# Designing a minibinder for a DUF1934 domain-containing protein

The target is a DUF1934 domain-containing protein from Fusobacteriota.

Target sequence: MKLRVKTTDSFGENYDKTFEATKEESNVGIKYTYSDEHAKVRIFILKDKIQIIRDGDIRSNKLLKENQKTSFAYKASYMSRNFEIFTKSLTIVDKKISAVYSIFEEDEILNELTLDIIEL

Starting binder: KESFRDFVKEKAEKIAEEEGGEGELTEEEIEEFFEKATRLLTSDVPFEFSGNFEEDFREIYKKVLKKKKKKK

A model of the two together, with the target as the first chain:
Amino acid sequence: MKLRVKTTDSFGENYDKTFEATKEESNVGIKYTYSDEHAKVRIFILKDKIQIIRDGDIRSNKLLKENQKTSFAYKASYMSRNFEIFTKSLTIVDKKISAVYSIFEEDEILNELTLDIIEL
Amino acid sequence: KESFRDFVKEKAEKIAEEEGGEGELTEEEIEEFFEKATRLLTSDVPFEFSGNFEEDFREIYKKVLKKKKKKK
């Protein structure tokens, strides 16, 4: 199936790509799996949260829960670091997921992102 | 405990030393490095980098080095 992934950030970058993805449905949620140029990506869509796992030379795990402070784990060959996420909005409706969230460390905002995931 | 900014600065200086540069980066060069590194680590997708962390950091340094040569 086709999955469109759109992101923006506070540095003025935009990303809009469509991937050939695998969709797995269960009583607990939806799992999308695709690969980009650098990593295998797994997106878990649950009732009230989203988990995004990137597995490549850089490994990352983002958890998004609306109006909550959650973890962002980041691991690369020569560093490992945990950041915090606050999700301002999270909408899971039909075949579209939309999120607005910030990533920070000890109250310093590092990035502010939008994410749209659209099943085509 | 090392802040993310101090961590990035340390990495930039180490790469500069390894690449045989004149050593010290200006505050502008460090800030540019910090912005690019922050995008790399916090983006859902790599925008302009390979996804190999060490290779991407060296690519960031090369861009900063180009500006340093221009300043001279």
């Amino acid at each position: 199936m086709k999955l469109r992934v759109k992101t923006t950030d506070s540095f003025g970058e935009n990303y809009d790509k469509t991937f050939e993805a695998t969709k797995e449905e269960s009583n607990v949620g939806i799992k999308y799996t695709y690969s980009d140029e650098h990593a295998k990506v797994r997106i878990f869509i649950l009732k009230d949260k989203i988990q995004i796992i990137r597995d490549g030379d850089i490994r990352s795990n983002k958890l998004l829960k609306e109006n909550q402070k959650t973890s962002f784990a980041y691991k690369a060959s020569y560093m490992s670091r945990n950041f915090e996420i606050f999700t301002k909005s999270l909408t899971i409706v039909d075949k579209k997921i939309s999120a607005v969230y910030s990533i920070f460390e000890e109250d310093e905002i590092l990035n502010e992102l939008t994410l749209d995931i659209i099943e085509l | 405990k090392e802040s993310f900014r101090d961590f990035v600065k340390e990495k930039a200086e180490k790469i500069a030393e390894e690449e045989g540069g004149e050593g010290e980066l200006t505050e502008e060069e460090i800030e540019e490095f910090f912005e690019k590194a922050t995008r790399l680590l916090t983006s859902d997708v790599p925008f302009e980098f390979s996804g190999n962390f060490e290779e991407d950091f060296r690519e960031i340094y090369k861009k900063v080095l180009k500006k340093k040569k221009k300043k001279k």

The structures and binding effects below may be plausible, but all are computed, not measured.

## Helix 2 and its neighbours

Would you expect L41I/F53L to loosen this binder's hold on the target? No, the predicted hold is much tighter. On helix 2, I41 keeps leucine's contacts with the target's Y74 and M79 and also reaches F83. On helix 3, L53 gives up phenylalanine's contact with the target's M79 and its backbone hydrogen bond to Y78, but nestles against Y74, A76 and Y78. These aliphatic shapes seem to fit the hydrophobic patch better, though neither mutation can take sole credit. This variant becomes the baseline.

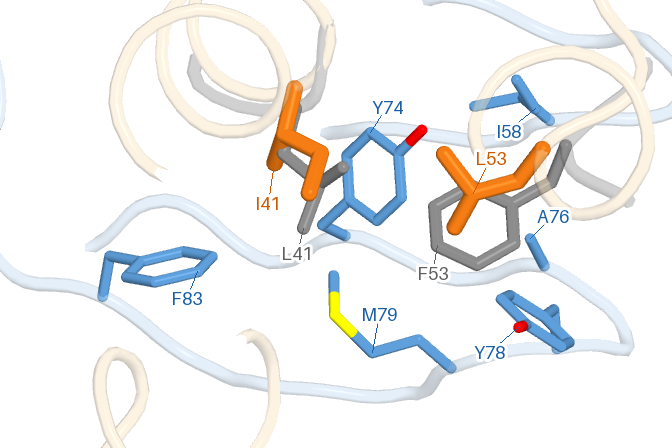
L41I and F53L beside the target's Y74, A76, Y78, M79 and F83, with old side chains in gray, new ones in orange and target residues in blue. In every panel, a dashed line is a polar contact in that particular model; some don't hold up in repeat predictions, and the text doesn't count them.

Does E2Q/I41Y/G51L make the binder bind better? No, it is predicted to bind far worse. The binder's Q2 keeps a backbone hydrogen bond to the target's R81, and L51 finds no lasting partner. Y41 still lies against the target's Y74 and M79 but loses F83, and the whole binder shifts. Tyrosine may be too bulky here, although losing the flexible loop glycine could also matter.

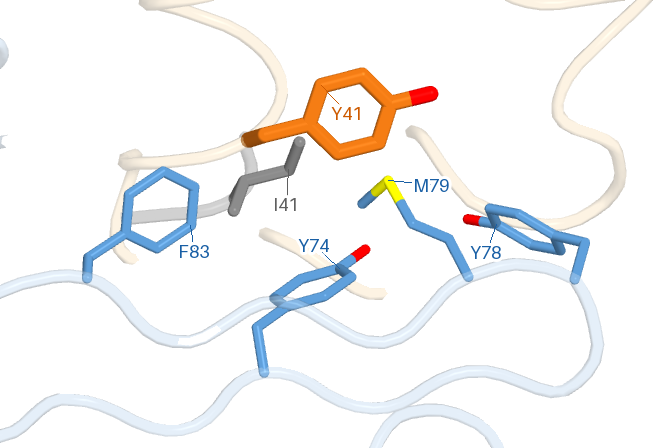
I41Y with the target's Y74, Y78, M79 and F83.

Does T42W/F47L help or hurt? It hurts predicted binding badly. The binder's T42 sits against the target's I103 and hydrogen-bonds to N111. Tryptophan abandons both for T7, D9, E13 and L113, and the binder moves, which suggests the large ring cannot fit where threonine does. The binder's L47 touches the target's Y15, as phenylalanine did.

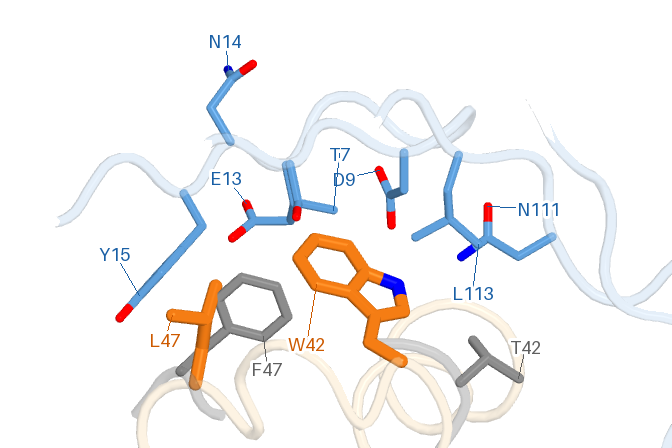
T42W and F47L among the target's T7, D9, E13, Y15, N111 and L113.

## The loop and the start of helix 3

Would you expect V45H to weaken the hold? No, the modelled hold is about the same. Histidine rests on the target's Y15 just as valine does, while the binder's neighbouring P46 and F47 slip off the target's H38 and Y15, respectively. This spot apparently accepts a polar ring without rewarding it, so the baseline keeps valine.

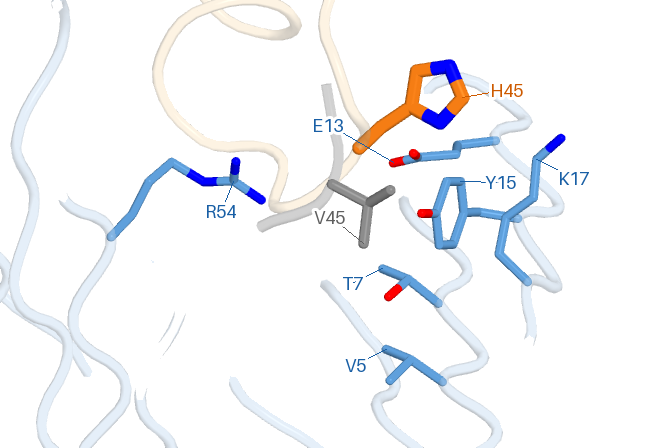
V45H near the target's V5, T7, Y15 and K17.

Does E54K improve binding? No, predicted binding barely moves. Glutamate and lysine both lean on the target's Y78. Since reversing the charge makes so little difference, the contact probably relies on the flexible carbon stem they share.

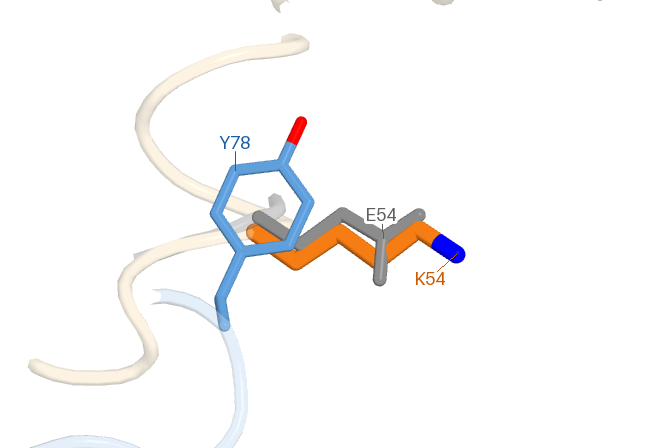
E54K next to the target's Y78.

What about E54F: help or harm? Harm, with plainly weaker predicted binding. Phenylalanine might look like a natural partner for the target's Y78, but it makes no stable contact, and the binder's K11 loses that tyrosine too. A flexible, charged side chain seems to suit position 54 better than a rigid hydrophobic ring.

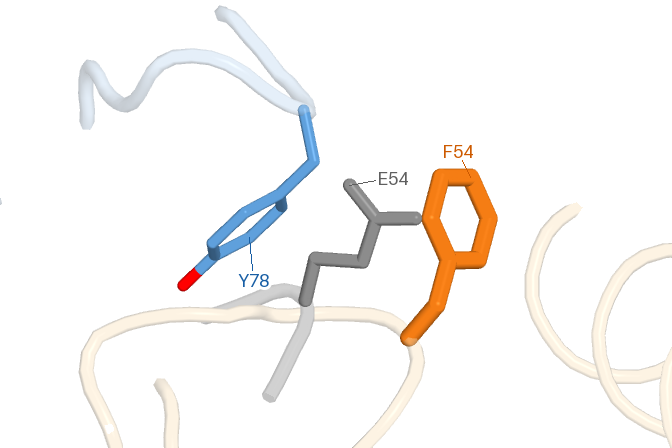
E54F next to the target's Y78.

## Helix 1 and the loop

Should F4I/K11M/S43Y loosen the binder's grip? Yes, the computed grip is far looser. The binder's I4 retains phenylalanine's contacts with the target's M79, R81, F83 and L110, while M11 loses lysine's contact with Y78. Where serine only grazed the target's K62, Y43 spreads across the strands and hydrogen-bonds to the backbone of T7 and Y15. Meanwhile the binder's T38 and L53 lose the target's F11 and Y74, respectively. New contacts may not pay for disturbing established ones, but no single mutation can be blamed.

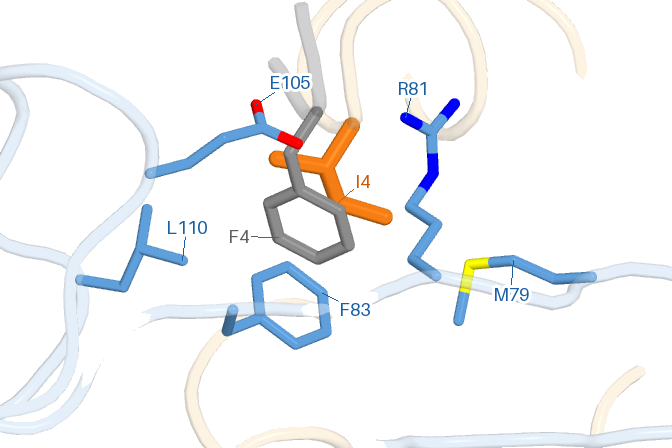
F4I with the target's M79, R81, F83, E105 and L110.

Is P46M a better binder? No, its predicted binding is roughly unchanged. Proline touches the target's H38 and R54, whereas methionine settles on nothing, and the binder's D44 loses its hydrogen bond to the target's Y101. Those contacts appear to be dispensable.

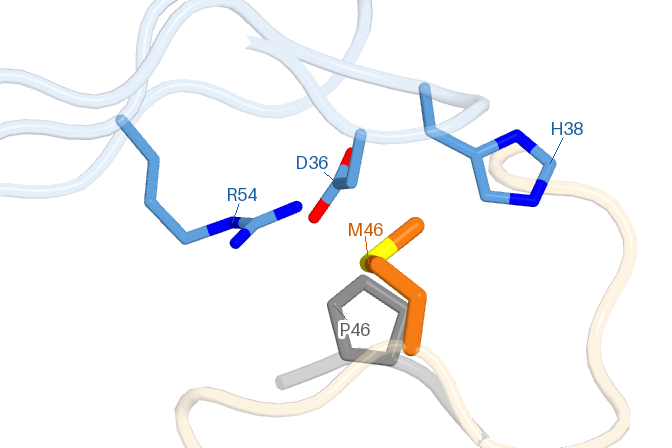
P46M near the target's D36, H38 and R54.

Does F49S help or hurt? It helps, with a clear predicted gain. Both residues hydrogen-bond to the target's H38 through the backbone, so the ring was not what made that link. Nearby, the binder's D44 picks up the target's L115, and F47 moves from the target's Y15 to E13. A small polar residue may let the loop settle more comfortably, though the contacts alone don't establish why. F49S joins the baseline.

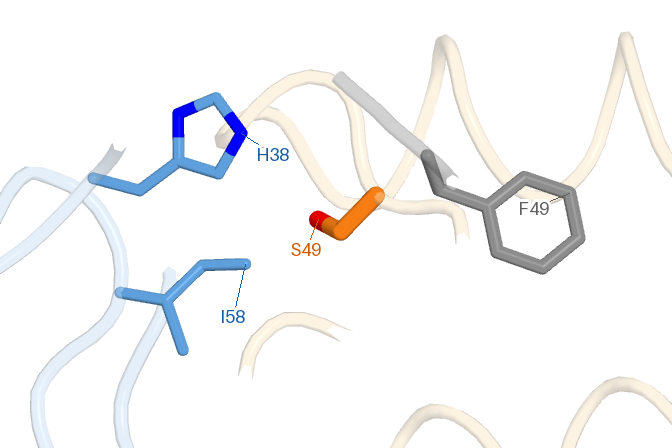
F49S beside the target's H38 and I58.

## Around the target's Y78 and M79

Would you expect I41L/N52Q/L53K to loosen the hold? Yes, and by a lot in the prediction. Back as leucine, binder position 41 trades the target's F83 for Y78, and Q52 gains a contact with the target's D57. K53 only brushes the target's Y78, losing leucine's packing on Y74 and A76. Putting a charge into this hydrophobic patch is a likely cost, although the mutations are not separated.

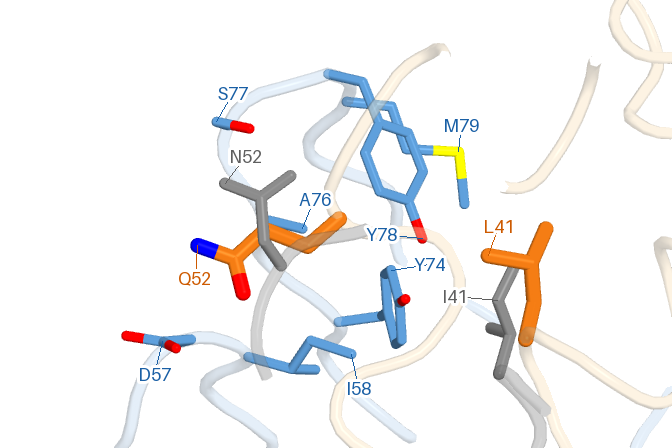
I41L and N52Q with the target's D57, I58, Y74, Y78 and M79.

Does S3N/F4H/F57N strengthen binding? No, predicted binding drops sharply. The binder's N3 loses serine's backbone hydrogen bond to the target's R81. H4 holds on to the target's F83 and L110 but not M79 or R81, and N57 lets go of Y78. Replacing both phenylalanines with smaller polar residues probably leaves too little hydrophobic surface against the target.

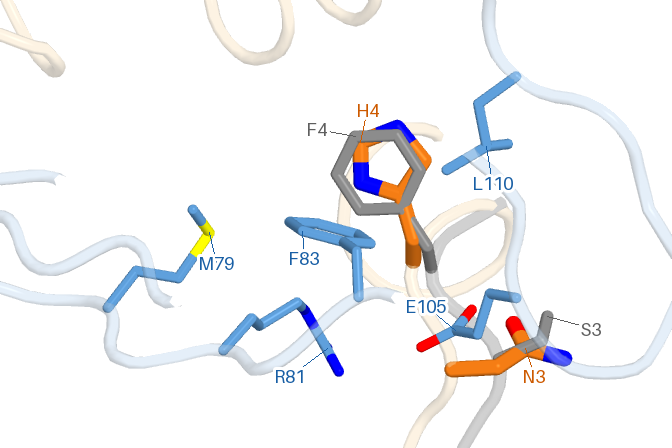
F4H and S3N with the target's M79, R81, F83, E105 and L110.

Is K11Y/G51D a help or a hindrance? A hindrance, as modelled binding is plainly worse. The binder's Y11 touches the target's Y78, as lysine does. D51 engages far more than glycine, hydrogen-bonding to the target's H38 and contacting I58. However, the binder's T42 loses the target's F72, and D44 loses L115. Perhaps the loop needs glycine's freedom, but the tyrosine could equally be responsible.

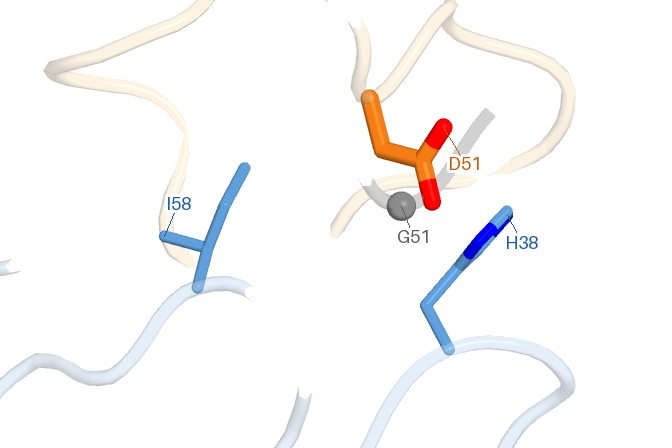
G51D beside the target's H38 and I58.

## The end of helix 2 and the face of helix 3

Would D44T/F57Y slacken the hold? Yes, the predicted hold is far weaker. The binder's D44 forms a salt bridge with the target's K62, a backbone hydrogen bond to R54 and a hydrogen bond to Y101, and it touches L115. Neutral threonine keeps only the Y101 bond. Since the binder's Y57 still contacts the target's Y78, losing the aspartate is the likelier cause.

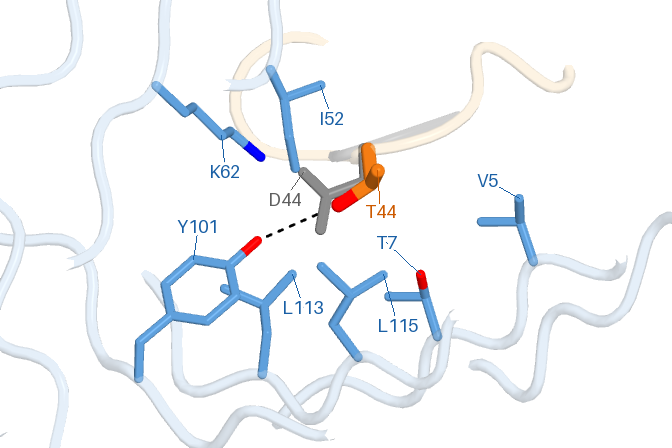
D44T among the target's I52, K62, Y101, L113 and L115.

Does F7Q/T42I make for better binding? No, it is predicted to be much worse. The binder's Q7 stays on the target's M79 and adds a hydrogen bond to R81, but offers less hydrophobic surface than phenylalanine. I42 keeps threonine's packing and adds the target's L110, yet has no hydroxyl to bond with N111. Either loss could explain the drop.

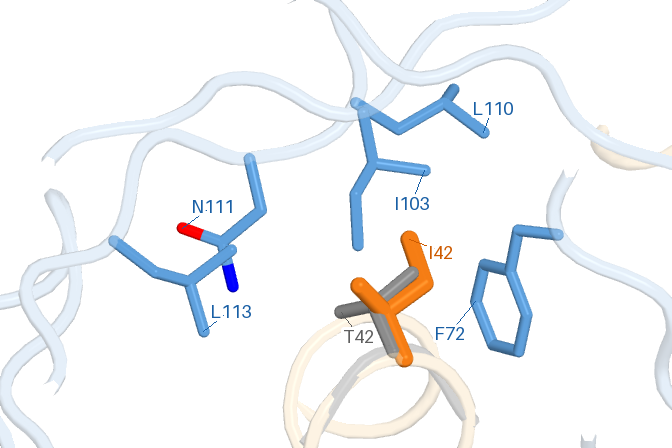
T42I with the target's F72, I103, L110, N111 and L113.

Does L53F help or hurt? It hurts predicted binding severely. Restoring the original phenylalanine leaves the binder touching the target's Y78 from this position, but no longer Y74 or A76. This mutation stands alone, so it is good evidence that leucine matters and drove at least part of the gain from L41I/F53L. The site seems to select for shape as well as hydrophobicity.

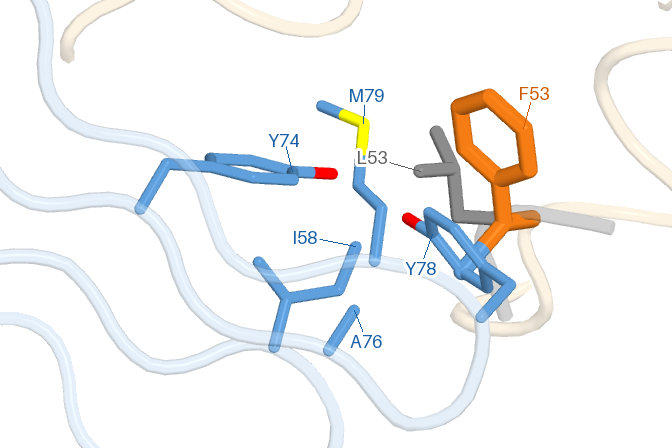
L53F with the target's I58, Y74, A76, Y78 and M79.

Would you expect R39S to loosen the hold? No, the computed hold is about level. Serine gives up arginine's salt bridge with the target's E13, but hydrogen-bonds to D9 and stays against F11. The binder's D44 also loses its salt bridge with the target's K62 while gaining a hydrogen bond to S60. New polar contacts may offset the old ones, and the baseline keeps arginine.

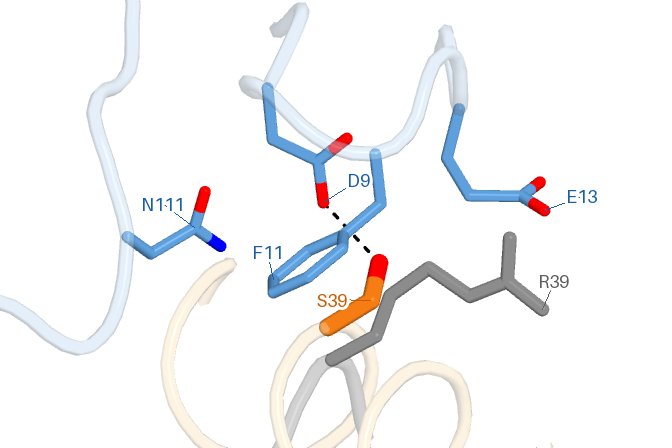
R39S with the target's D9, F11, E13 and N111.

Does K11F/L53H improve binding? No, the prediction is far worse. Phenylalanine at binder position 11 loses lysine's contact with the target's Y78. The binder's H53 hydrogen-bonds to the target's Y74 and Y78 and touches I58, but leaves A76. Those bonds may be poor compensation for leucine's hydrophobic fit, though the change at 11 could contribute.

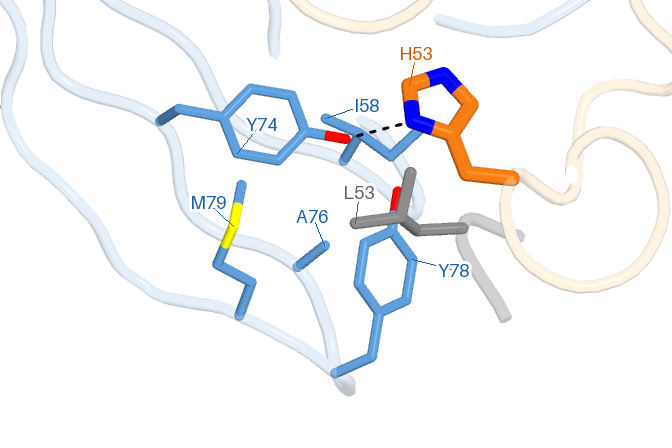
L53H with the target's I58, Y74, A76, Y78 and M79.

## The N-terminus and the target's loops

Does F4R/S49I/S50T help or hurt? It hurts predicted binding greatly, and the binder cannot be placed reliably, so there are no new contacts to read. In the baseline, the binder's F4 lies among the target's M79, R81, F83 and L110, while S49 and S50 sit by H38. Arginine would put a positive charge in a largely hydrophobic site beside another arginine. That is a plausible culprit, as is crowding the loop with branched side chains.

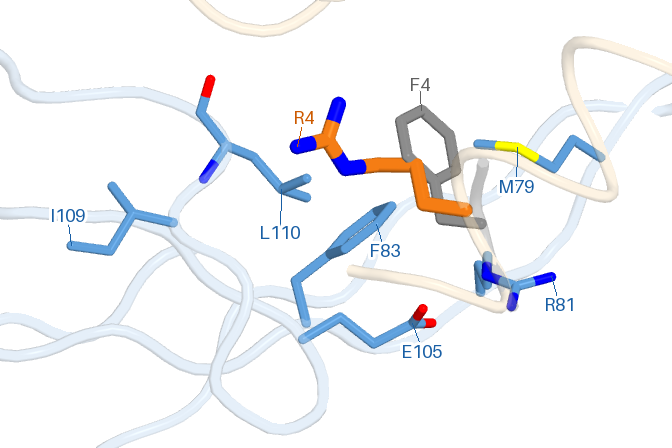
F4R laid onto the baseline's pose, with the target's M79, R81, F83, E105 and L110.

Would you expect E2V/E35Q/R39S to loosen the hold? No, the predicted hold is clearly tighter. The binder's V2 keeps the backbone hydrogen bond to the target's R81, and Q35 stays against F11. S39 again swaps the salt bridge with the target's E13 for a hydrogen bond to D9. Farther away, the binder's V45 gains the target's V5 and K17, though I41 loses F83. R39S alone was neutral, so the gain probably involves the other mutations or the combination. Removing glutamates may ease repulsion from the target's nearby acidic residues. All three mutations enter the baseline.

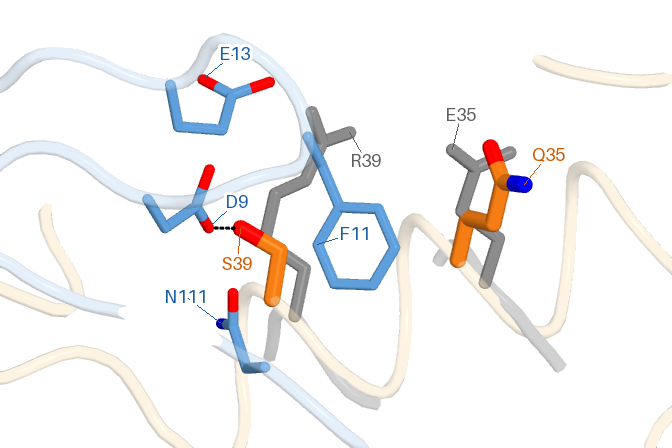
R39S and E35Q with the target's D9, F11, E13 and N111.

## What this target wants

The best design overall carries E2V/E35Q/R39S/L41I/F49S/F53L. It is predicted to bind far better than the starting binder, with a confidently modelled interface.

Final binder: KVSFRDFVKEKAEKIAEEEGGEGELTEEEIEEFFQKATSLITSDVPFESSGNLEEDFREIYKKVLKKKKKKK

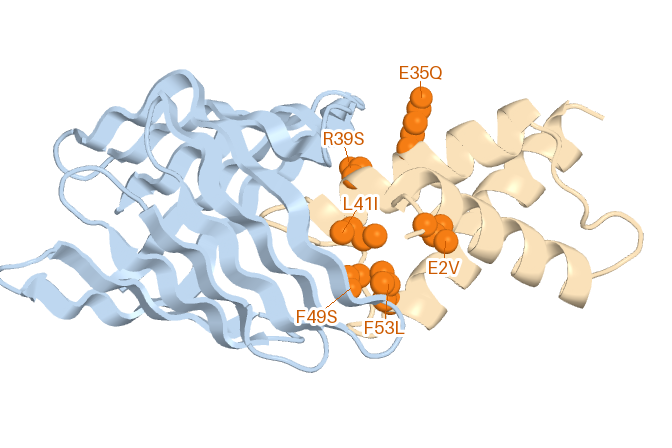
The whole final complex, with the target in pale blue, the binder in pale orange and side chains that differ from the start as orange spheres.

The predictions favor well-fitted hydrophobic residues against the target's Y74, Y78, M79 and F83. Leucine at binder position 53 has the clearest support. It works alongside isoleucine at 41 and phenylalanines at 4, 7 and 57, though those were only ever changed together with other positions.

With the same caveat, they favor a small hydroxyl-bearing threonine at binder position 42, bonded to the target's N111, and an acidic aspartate at 44, paired with K62. In the binder's loop, serine is preferred to phenylalanine at 49, and glycine is the safer choice at 51. Flexible charged residues suit 11 and 54, beside the target's Y78. Neutral residues at binder positions 2, 35 and 39 do well together, while 45 and 46 tolerate the substitutions tried.

The predictions argue against bulky rings at binder positions 41, 42, 53 and 54, and against polar or charged residues at 4 and 53. Extra contacts are no guarantee either: several variants gain hydrogen bonds and are still predicted to bind worse.